# Fitting an antibody Fv to the loops of an archaeal methyltransferase subunit

A protein surface that mixes charged side chains, hydrophobic ones and exposed backbone poses an awkward problem: a binder has to cover the nonpolar groups without stranding polar ones away from water. The target here, the putative methyltransferase Mtx subunit A from Archaea, offered such a surface. All structures and changes in binding below came from computation, not measurement.

Target sequence: MNSIGNIIGEICKVVLPIKQEFYPGNPNSQIAICTLASISLLDDLKDSGILSNVAIIGRLFSENKGIDSMIQYVYENRNIKKIILCGKEVWGHKSGHSLLQLHKNGIDENYRIINSVSPDPYLTVSKDMIEYFQKNITIIDLIGKTNLETISKKVKIS

Starting Fv: VH: QVQLQESGAGLVKPSETLSLTCGVAGGSDSIKNQSWIRQPPGKGLEWIGEIIQNRKRKYNPSLKSRVTISVDTSKSQFSLKLSSVTAADTAVYYCARLIEDIYIEENEIYWGQGTLVTVSS VL: DIQMTQSPSILSASVGDRVTITCRASQSIRIELAWYQQKPGKAPTLVIYDADDLYSGVPSRFSGTESGTEFTLTISSLQPDDFATYYCQQYYGEHSTFGQGTKLEIK

The predicted pose of the binder on its target:
């Protein structure tokens, strides 16, 4: 809901078809799925029926604005405790890598994600929001995995 | 359709600076990454470096002290400078460009035809 | 830096053969590996990206797989056009690296 403006602002101001960036699911679930840049995986997950078992599924393709939006989202939606991180990276951005580094190491005094190899890994969300993310969210690292059965198994175990 | 062409001096004297420009005809606003690769005659490919989104530069550590990659967006060109060259820098030099449209999950990579640069007295 | 060890260095095969070329990464690169084909006097051309995704226009006889840090390029039935040198490239790390190459020669 509150992230629709963020999605439009992060994607593009150009007159291009805007693909669906997320699907809400079961608000009682503590699990979110992030498919990184994978539109087809996002749609396949939506069509698999997995939305009854997760709070939200969505994409992350930016190591700055995309991560800012995710951090703010989990801060505002505190029922979420676990993120399954899957799908394929945007070549050169490494937003999934940067999310993992943020979770492990946080930011420096310039709001740069420590140990990030992404081209522009600077955040604008507050340090308090980042610390909440680091303390309260568990990440399941499936970067590069697109197999629905593998992803679904992690949802069931969780 | 994107076409890349390397241009510059094919012969460079030792200790001087190798300078190449990659010109682009056609293209997209979705340029992700622009890179230089070289290949000594009869040998394998060596990544020299890249510039990502006309901003972040990454260089091969073995060349980093001698390499500069720059972009001239007004001319749709990007360039390579390699200082203090020796005979070991004789190679075919390629430019490459990655174009990525995340809205439709397309990746397109384009390579120039390559240009031989010989370092010789 | 991440080293890519490619094997074999030279592979002799006949038209119709199934051939496999291997690259091993010195550490995890997830799936961020490309395979390139290069013919003499020509620029490299992309065959596979992200370990197993076939680049547009590449024949379906080409395929890629990964297992941990080991990546393979397979040509299911070798055609005359496939005799070339093949390189893997990782783009996971801060600095990209190529394998040493595999020259695929007619037997």
């Amino acid at each position: 809901m509150n992230s629709i403006g963020n999605i439009i602002g992060e994607i593009c101001k150009v007159v291009l078809p805007i693909k669906q960036e997320f699907y809400p699911g079961n608000p009682n679930s503590q699990i979110a799925i992030c498919t990184l840049a994978s539109i087809s995986l996002l749609d396949d997950l939506k069509d698999s029926g997995i939305l009854s078992n997760v709070a939200i599924i969505g994409r992350l393709f930016s190591e700055n604005k995309g991560i800012d939006s995710m951090i703010q989202y989990v801060y505002e939606n505190r029922n979420i405790k676990k993120i399954i991180l899957c799908g394929k990276e945007v070549w050169g951005h490494k937003s999934g890598h940067s999310l993992l580094q943020l979770h492990k190491n946080g930011i420096d005094e310039n709001y740069r994600i420590i140990n990030s190899v992404s081209p522009d890994p600077y955040l604008t969300v507050s340090k308090d929001m980042i610390e909440y993310f680091q303390k309260n969210i568990t990440i399941i690292d499936l970067i590069g995995k697109t197999n629905l059965e593998t992803i679904s198994k992690k949802v069931k175990i969780s | 359709q994107v076409q890349l062409q390397e241009s510059g001096a094919g012969l460079v004297k030792p200790s001087e600076t190798l300078s190449l420009t990659c010109g682009v005809a056609g293209g997209s606003d979705s340029i992700k990454n622009q890179s230089w690769i070289r290949q000594p005659p009869g040998k394998g490919l060596e990544w020299i470096g890249e510039i990502i989104q006309n901003r972040k530069r990454k260089y091969n550590p073995s060349l980093k002290s001698r390499v500069t990659i720059s972009v001239d967006t007004s001319k749709s060109q990007f360039s390579l400078k390699l200082s203090s060259v020796t005979a070991a820098d004789t190679a075919v030099y390629y430019c490459a460009r990655l174009i990525e449209d995340i809205y439709i999950e397309e990746n397109e990579i384009y390579w120039g035809q390559g240009t031989l640069v010989t370092v010789s007295s | 830096d991440i080293q890519m060890t490619q094997s074999p260095s030279i592979l002799s095969a006949s038209v119709g053969d199934r051939v496999t070329i291997t690259c091993r990464a010195s550490q995890s690169i997830r799936i961020e590996l490309a395979w390139y084909q290069q013919k003499p006097g020509k620029a490299p051309t992309l065959v596979i990206y992200d370990a197993d995704d076939l680049y547009s226009g590449v024949p379906s006889r080409f395929s890629g797989t990964e297992s941990g840090t080991e990546f393979t390029l397979t040509i299911s039935s070798l055609q005359p056009d496939d005799f070339a040198t093949y390189y893997c490239q990782q783009y996971y790390g801060e600095h990209s690296t190529f394998g040493q190459g595999t020259k695929l020669e007619i037997k």

Residues are numbered sequentially along each chain, not by an antibody scheme. Each step edited the parent sequence, meaning the best design up to that point.

## CDR-H2 and the light-chain loops

The first step combined heavy-chain Ile52Thr and Arg55Tyr with light-chain Gly93Lys, and predicted binding was worse than that of the parent sequence. CDR-H2 gave up an aliphatic side chain and a positive charge, while CDR-L3 exchanged a flexible glycine for lysine. Neither design could be placed reliably on the target, so no contact explained the loss.

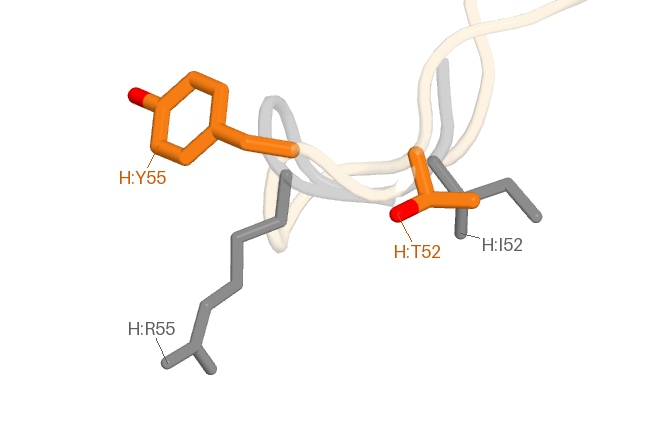
Heavy-chain Ile52Thr and Arg55Tyr, with the old binder laid onto the new pose, old side chains gray, new ones orange, and no target residue (blue in other close-ups) near enough to draw. In every panel, a dashed line is a polar contact in that particular model; the text goes by what most predictions agree on, which may be fewer bonds.

Heavy-chain Arg55Asn and Glu105Asp, made together with light-chain Arg30Tyr, would probably have compromised binding. These edits removed positive charges from CDR-H2 and CDR-L1 and shortened an acid in CDR-H3. The binding geometry remained uncertain.

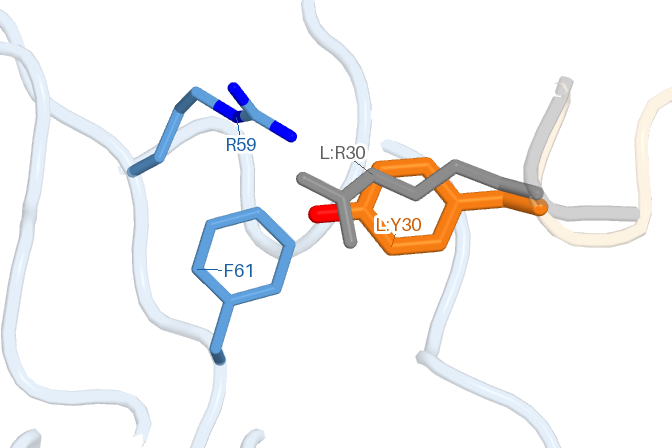
Light-chain Arg30Tyr near target Arg59 and Phe61, with the old binder laid onto the new pose.

Swapped in alone, light-chain Arg30Asn impaired predicted binding. Both replacements of this arginine had now appeared in poorer designs, suggesting that its charge or reach mattered, though there was still no trustworthy structure to consult.

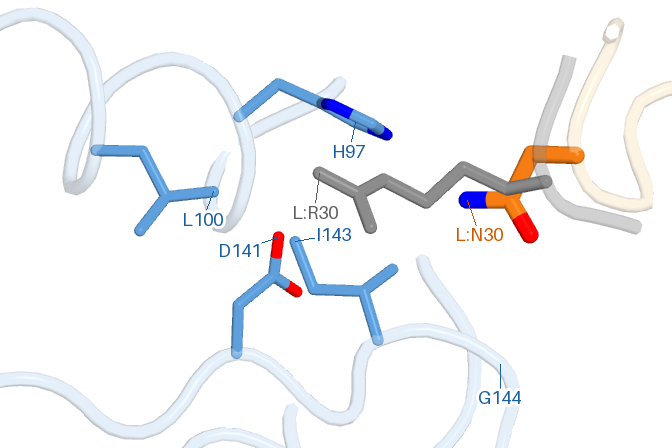
Light-chain Arg30Asn with target His97, Asp141 and Ile143.

## CDR-H3 and the surrounding polar contacts

The heavy-chain Asn107Leu variant was predicted to bind far more strongly than the parent sequence. The complex now took on a well-defined arrangement, with this CDR-H3 leucine against target Trp91. Leucine is close to asparagine in size but has no amide to desolvate, which plausibly made it a better neighbor for an indole ring. The edit was carried forward.

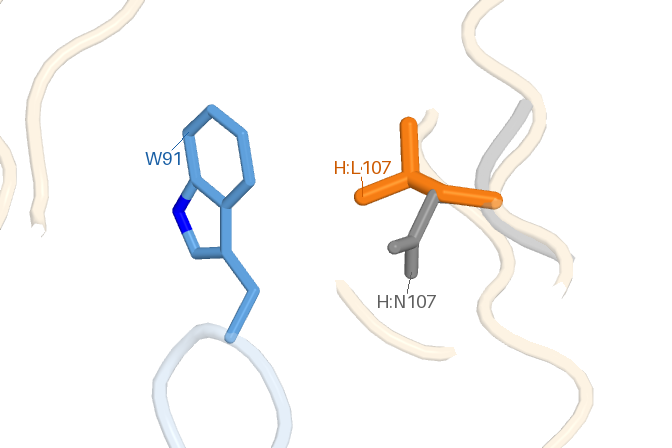
Heavy-chain Asn107Leu beside target Trp91.

Computationally, the Fv carrying light-chain Glu32Tyr bound very unfavorably compared with the new parent sequence. The CDR-L1 glutamate had formed a salt bridge with target Lys94; tyrosine instead lay against that lysine and target Glu89, hydrogen-bonding to the latter. Among other shifts, heavy-chain Lys58 came close to the like-charged target Lys94, and heavy-chain Asn33 lost its hydrogen bond to the target Trp91 backbone. The new contacts apparently could not repay these costs.

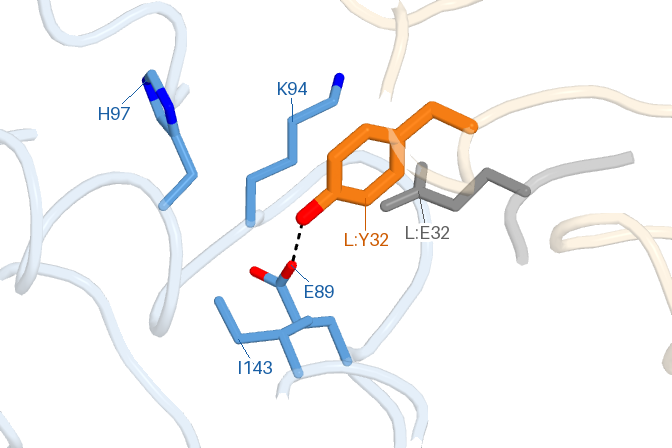
Light-chain Glu32Tyr with target Glu89 and Lys94.

After heavy-chain Tyr103Asp, predicted binding was on par with that of the parent sequence, which was retained. The CDR-H3 tyrosine had rested on target Cys12, whereas aspartate lay against target Lys19. Tolerance of so different a side chain suggested that this position contributed little.

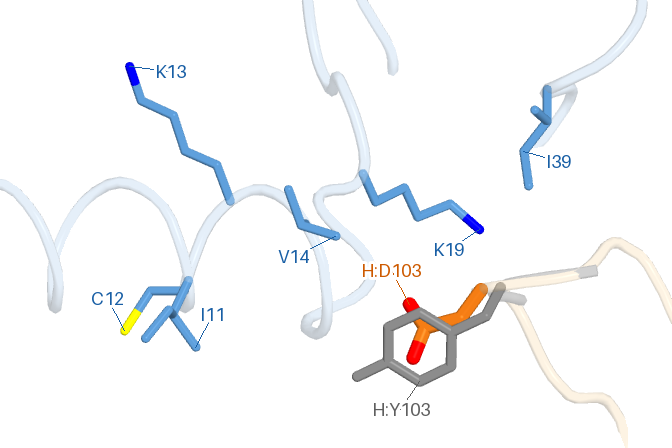
Heavy-chain Tyr103Asp with target Cys12, Lys19 and Ile39.

Combining heavy-chain Gln53His with light-chain Asp53Arg and Gln89Thr was expected to compromise binding. The histidine kept contact with target His93 and added a hydrogen bond, while the threonine gave up a glancing contact with target Trp91. In CDR-L2, arginine put a positive charge beside target Lys88, where aspartate had made a salt bridge. Light-chain Asp52 also lost its bridge to that lysine, although light-chain Asp50 gained one. Repulsion was the likeliest cause, but it was not tested alone.

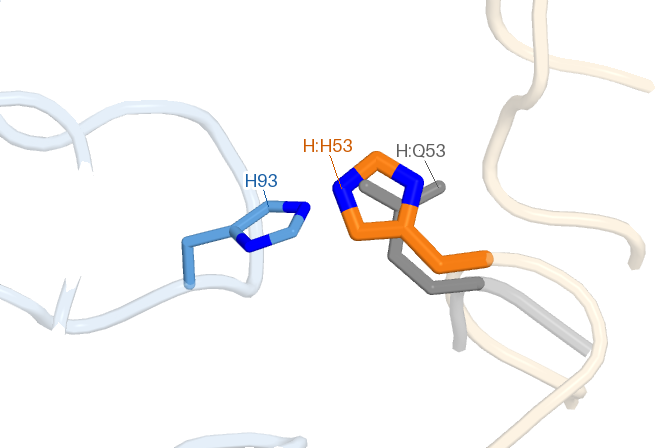
Heavy-chain Gln53His beside target His93.

## The heavy-chain loops across the target surface

Introduced together, heavy-chain Lys56Leu and Glu100Asn and light-chain Gly93Ser boosted predicted binding, and all three entered the parent sequence. The CDR-H2 lysine had touched target Pro119 and hydrogen-bonded to the target Val117 backbone, but it also sat near target Arg112. Leucine kept only the proline contact. The CDR-H3 asparagine stayed against target Val90 without the glutamate's hydrogen bond to the target Trp91 backbone, and neither glycine nor serine engaged the target consistently. Relief of repulsion may have outweighed the lost hydrogen bonds, though no single edit could be credited.

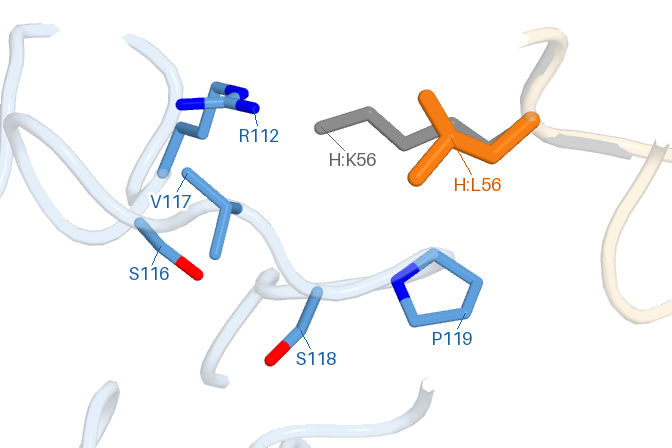
Heavy-chain Lys56Leu with target Arg112, Val117 and Pro119.

The variant with heavy-chain Ile102Phe and Glu105Val and light-chain Tyr91Ile was modelled as binding less strongly than the parent sequence. Phenylalanine kept the contact with target Phe61 and reached target Ser62 and His93, but the backbone hydrogen bond to target Arg59 disappeared. Valine could not reproduce the glutamate's hydrogen bonds to the backbone of target Ile39 and Ser40, both in a helix. The light-chain isoleucine still met target Trp91. Extra packing seemed a poor exchange for those polar bonds.

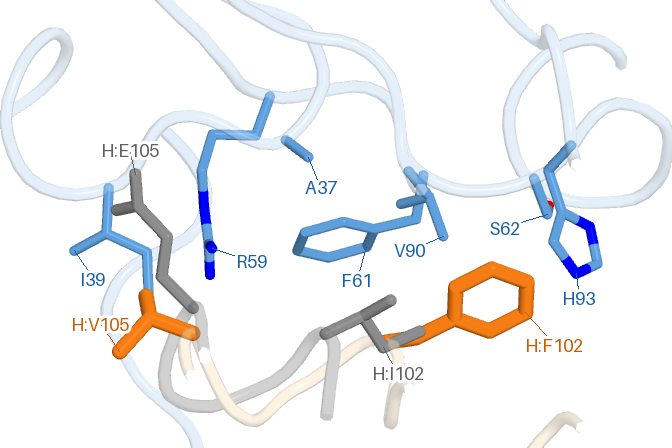
Heavy-chain Ile102Phe and Glu105Val with target Ile39, Arg59, Phe61, Ser62 and His93.

With heavy-chain Arg55Leu and Leu98Tyr and light-chain Ala34Trp, computed binding compared very unfavorably with that of the parent sequence. The arginine's salt bridge to target Asp120 vanished. Heavy-chain Leu98 and light-chain Ala34 had both nestled against target Trp91, yet the tyrosine made no lasting contact and the new tryptophan only grazed it. The Fv shifted, also losing a hydrogen bond to target Arg59 and a salt bridge to target Lys88, as though the larger rings did not fit.

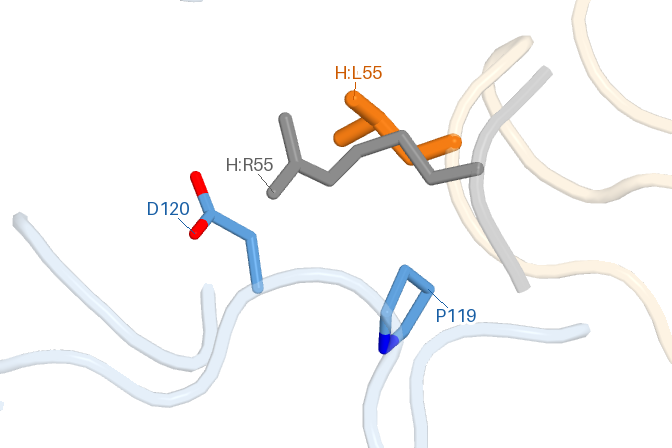
Heavy-chain Arg55Leu with target Pro119 and Asp120.

## CDR-L3 and the neighbors of target Trp91

Predicted binding after light-chain Glu94Ile was about level with that of the parent sequence, and the edit was not kept. Both CDR-L3 side chains leaned on target Val117, so the charge appeared dispensable. A new contact between heavy-chain Gln53 and target Pro119 brought no evident benefit.

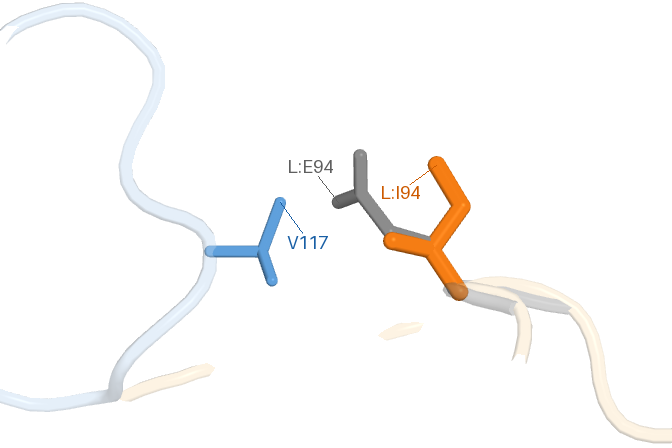
Light-chain Glu94Ile beside target Val117.

Light-chain Tyr91Arg would probably have weakened binding. Arginine lay against target Trp91 as tyrosine had, so the contacts alone did not explain the result. Desolvating a charge there may have been costly.

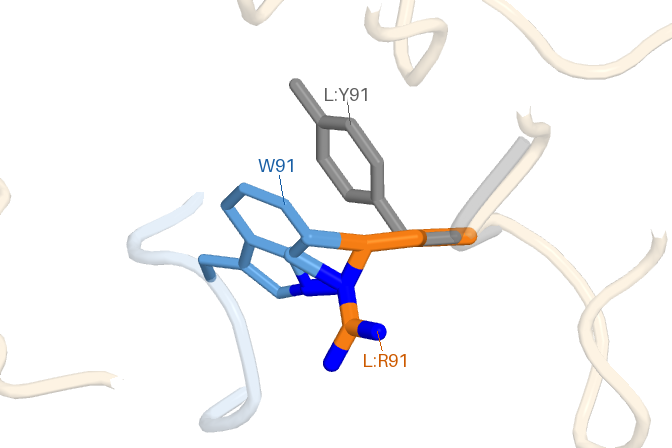
Light-chain Tyr91Arg beside target Trp91.

Swapping in heavy-chain Arg55Ile, Ile104Val and Leu107Val left predicted binding essentially unaltered, and the parent sequence stood. The new isoleucine traded the salt bridge with target Asp120 for contact with target Pro119. Heavy-chain Val104 only brushed target Ile39, and heavy-chain Val107 still reached target Trp91, although light-chain Ala34 no longer did. The salt bridge therefore seemed replaceable, and its loss was unlikely to explain the earlier large drop by itself.

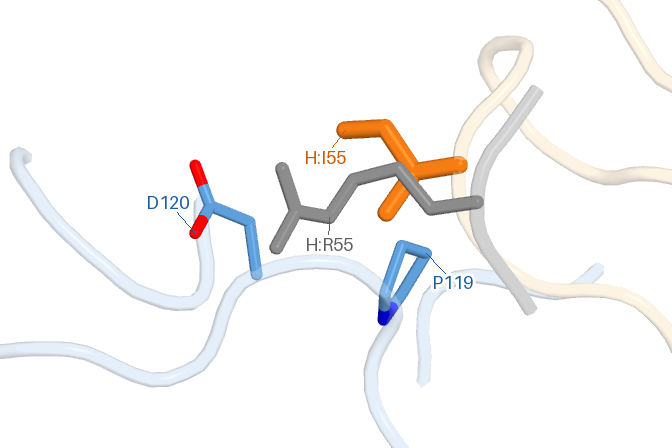
Heavy-chain Arg55Ile with target Pro119 and Asp120.

The light-chain Tyr91Trp variant was predicted to bind less strongly than the parent sequence, although contact with target Trp91 persisted. Isoleucine (alongside other edits), arginine and tryptophan had all kept that contact in poorer designs. This pointed to tyrosine's particular size and shape, since an aromatic ring alone was not enough.

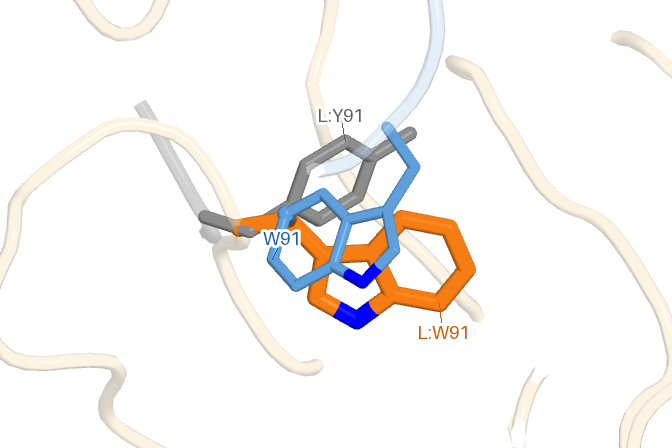
Light-chain Tyr91Trp beside target Trp91.

## The middle of CDR-H3 and the first CDRs

Computationally, the Fv carrying heavy-chain Tyr103Gln bound comparably to the parent sequence, which was retained. In this background, tyrosine only skimmed target Lys19 and Ile39. Glutamine did likewise and also brushed target Glu21, consistent with a peripheral position.

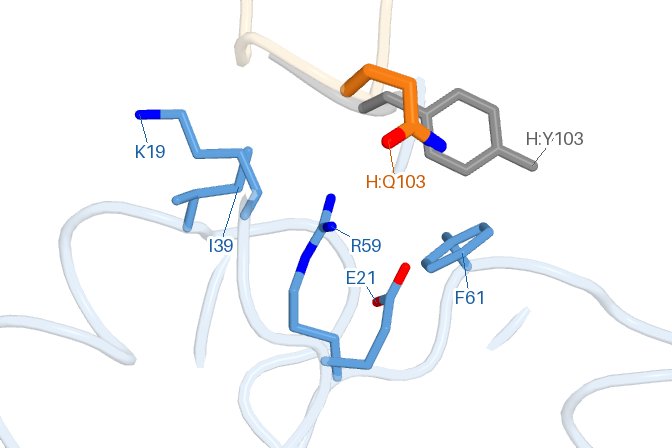
Heavy-chain Tyr103Gln with target Lys19, Glu21 and Ile39.

After light-chain Ala34Arg, predicted binding was far worse than that of the parent sequence. This CDR-L1 position still touched target Trp91, and light-chain Tyr49 and Asp50 even gained contacts with that tryptophan, while a salt bridge to target Lys88 passed from light-chain Asp52 to Asp50. Nothing in those contacts accounted for so large a loss. Together with the earlier tryptophan substitution, it suggested that only a small side chain fitted here.

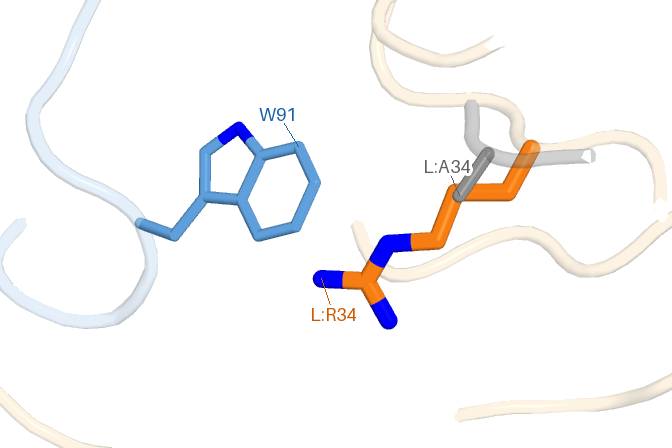
Light-chain Ala34Arg beside target Trp91.

Making heavy-chain Asn33Thr and Tyr103Asn with light-chain Glu32Ser was expected to impair binding. The CDR-H1 threonine lost the hydrogen bond to the target Trp91 backbone, and the serine lost the salt bridge to target Lys94. Heavy-chain Asn103 remained as marginal as the tyrosine, so the lost polar contacts were the more plausible causes, though their effects could not be separated.

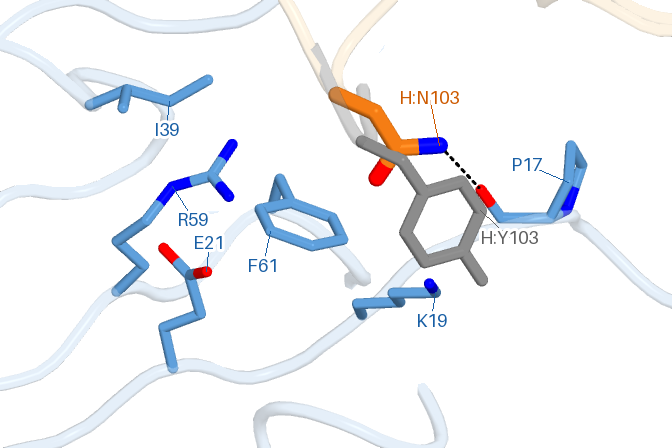
Heavy-chain Tyr103Asn with target Lys19, Glu21 and Ile39.

## The whole interface

The best design carried heavy-chain Lys56Leu, Glu100Asn and Asn107Leu with light-chain Gly93Ser, and was predicted to bind far better than the starting Fv.

Final Fv: VH: QVQLQESGAGLVKPSETLSLTCGVAGGSDSIKNQSWIRQPPGKGLEWIGEIIQNRLRKYNPSLKSRVTISVDTSKSQFSLKLSSVTAADTAVYYCARLINDIYIEELEIYWGQGTLVTVSS VL: DIQMTQSPSILSASVGDRVTITCRASQSIRIELAWYQQKPGKAPTLVIYDADDLYSGVPSRFSGTESGTEFTLTISSLQPDDFATYYCQQYYSEHSTFGQGTKLEIK

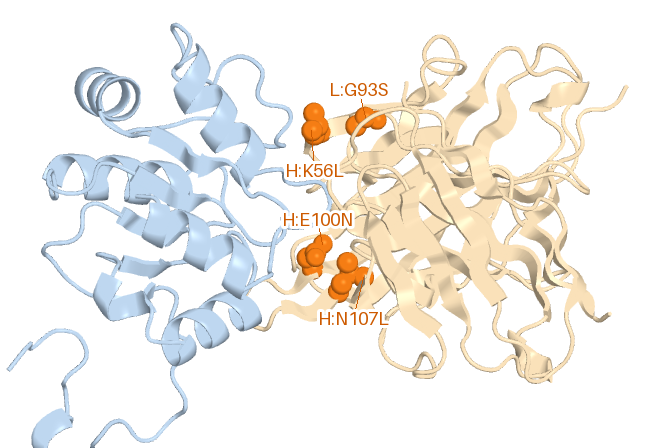
The final complex, with the target pale blue, the binder pale orange and side chains that differ from the start as orange spheres.

The predictions favored a snug, uncharged enclosure for target Trp91: aliphatic side chains at heavy-chain 98 and 107, tyrosine at light-chain 91 and a small residue at light-chain 34. Around it they favored complementary charges, with light-chain Glu32 facing target Lys94, light-chain Asp52 and Asp53 facing target Lys88, and light-chain Arg30 facing target Asp141.

On the less direct evidence of combined edits, they also favored a nonpolar residue at heavy-chain 56 against target Pro119, and preservation of the hydrogen bonds made by heavy-chain Asn33, Glu105 and the Ile102 backbone. Heavy-chain 103 and light-chain 94 appeared permissive. The changes to avoid were added bulk or charge around the target tryptophan, positive charges beside the target's basic residues, and trading away hydrogen bonds or the light-chain salt bridges merely for more packing.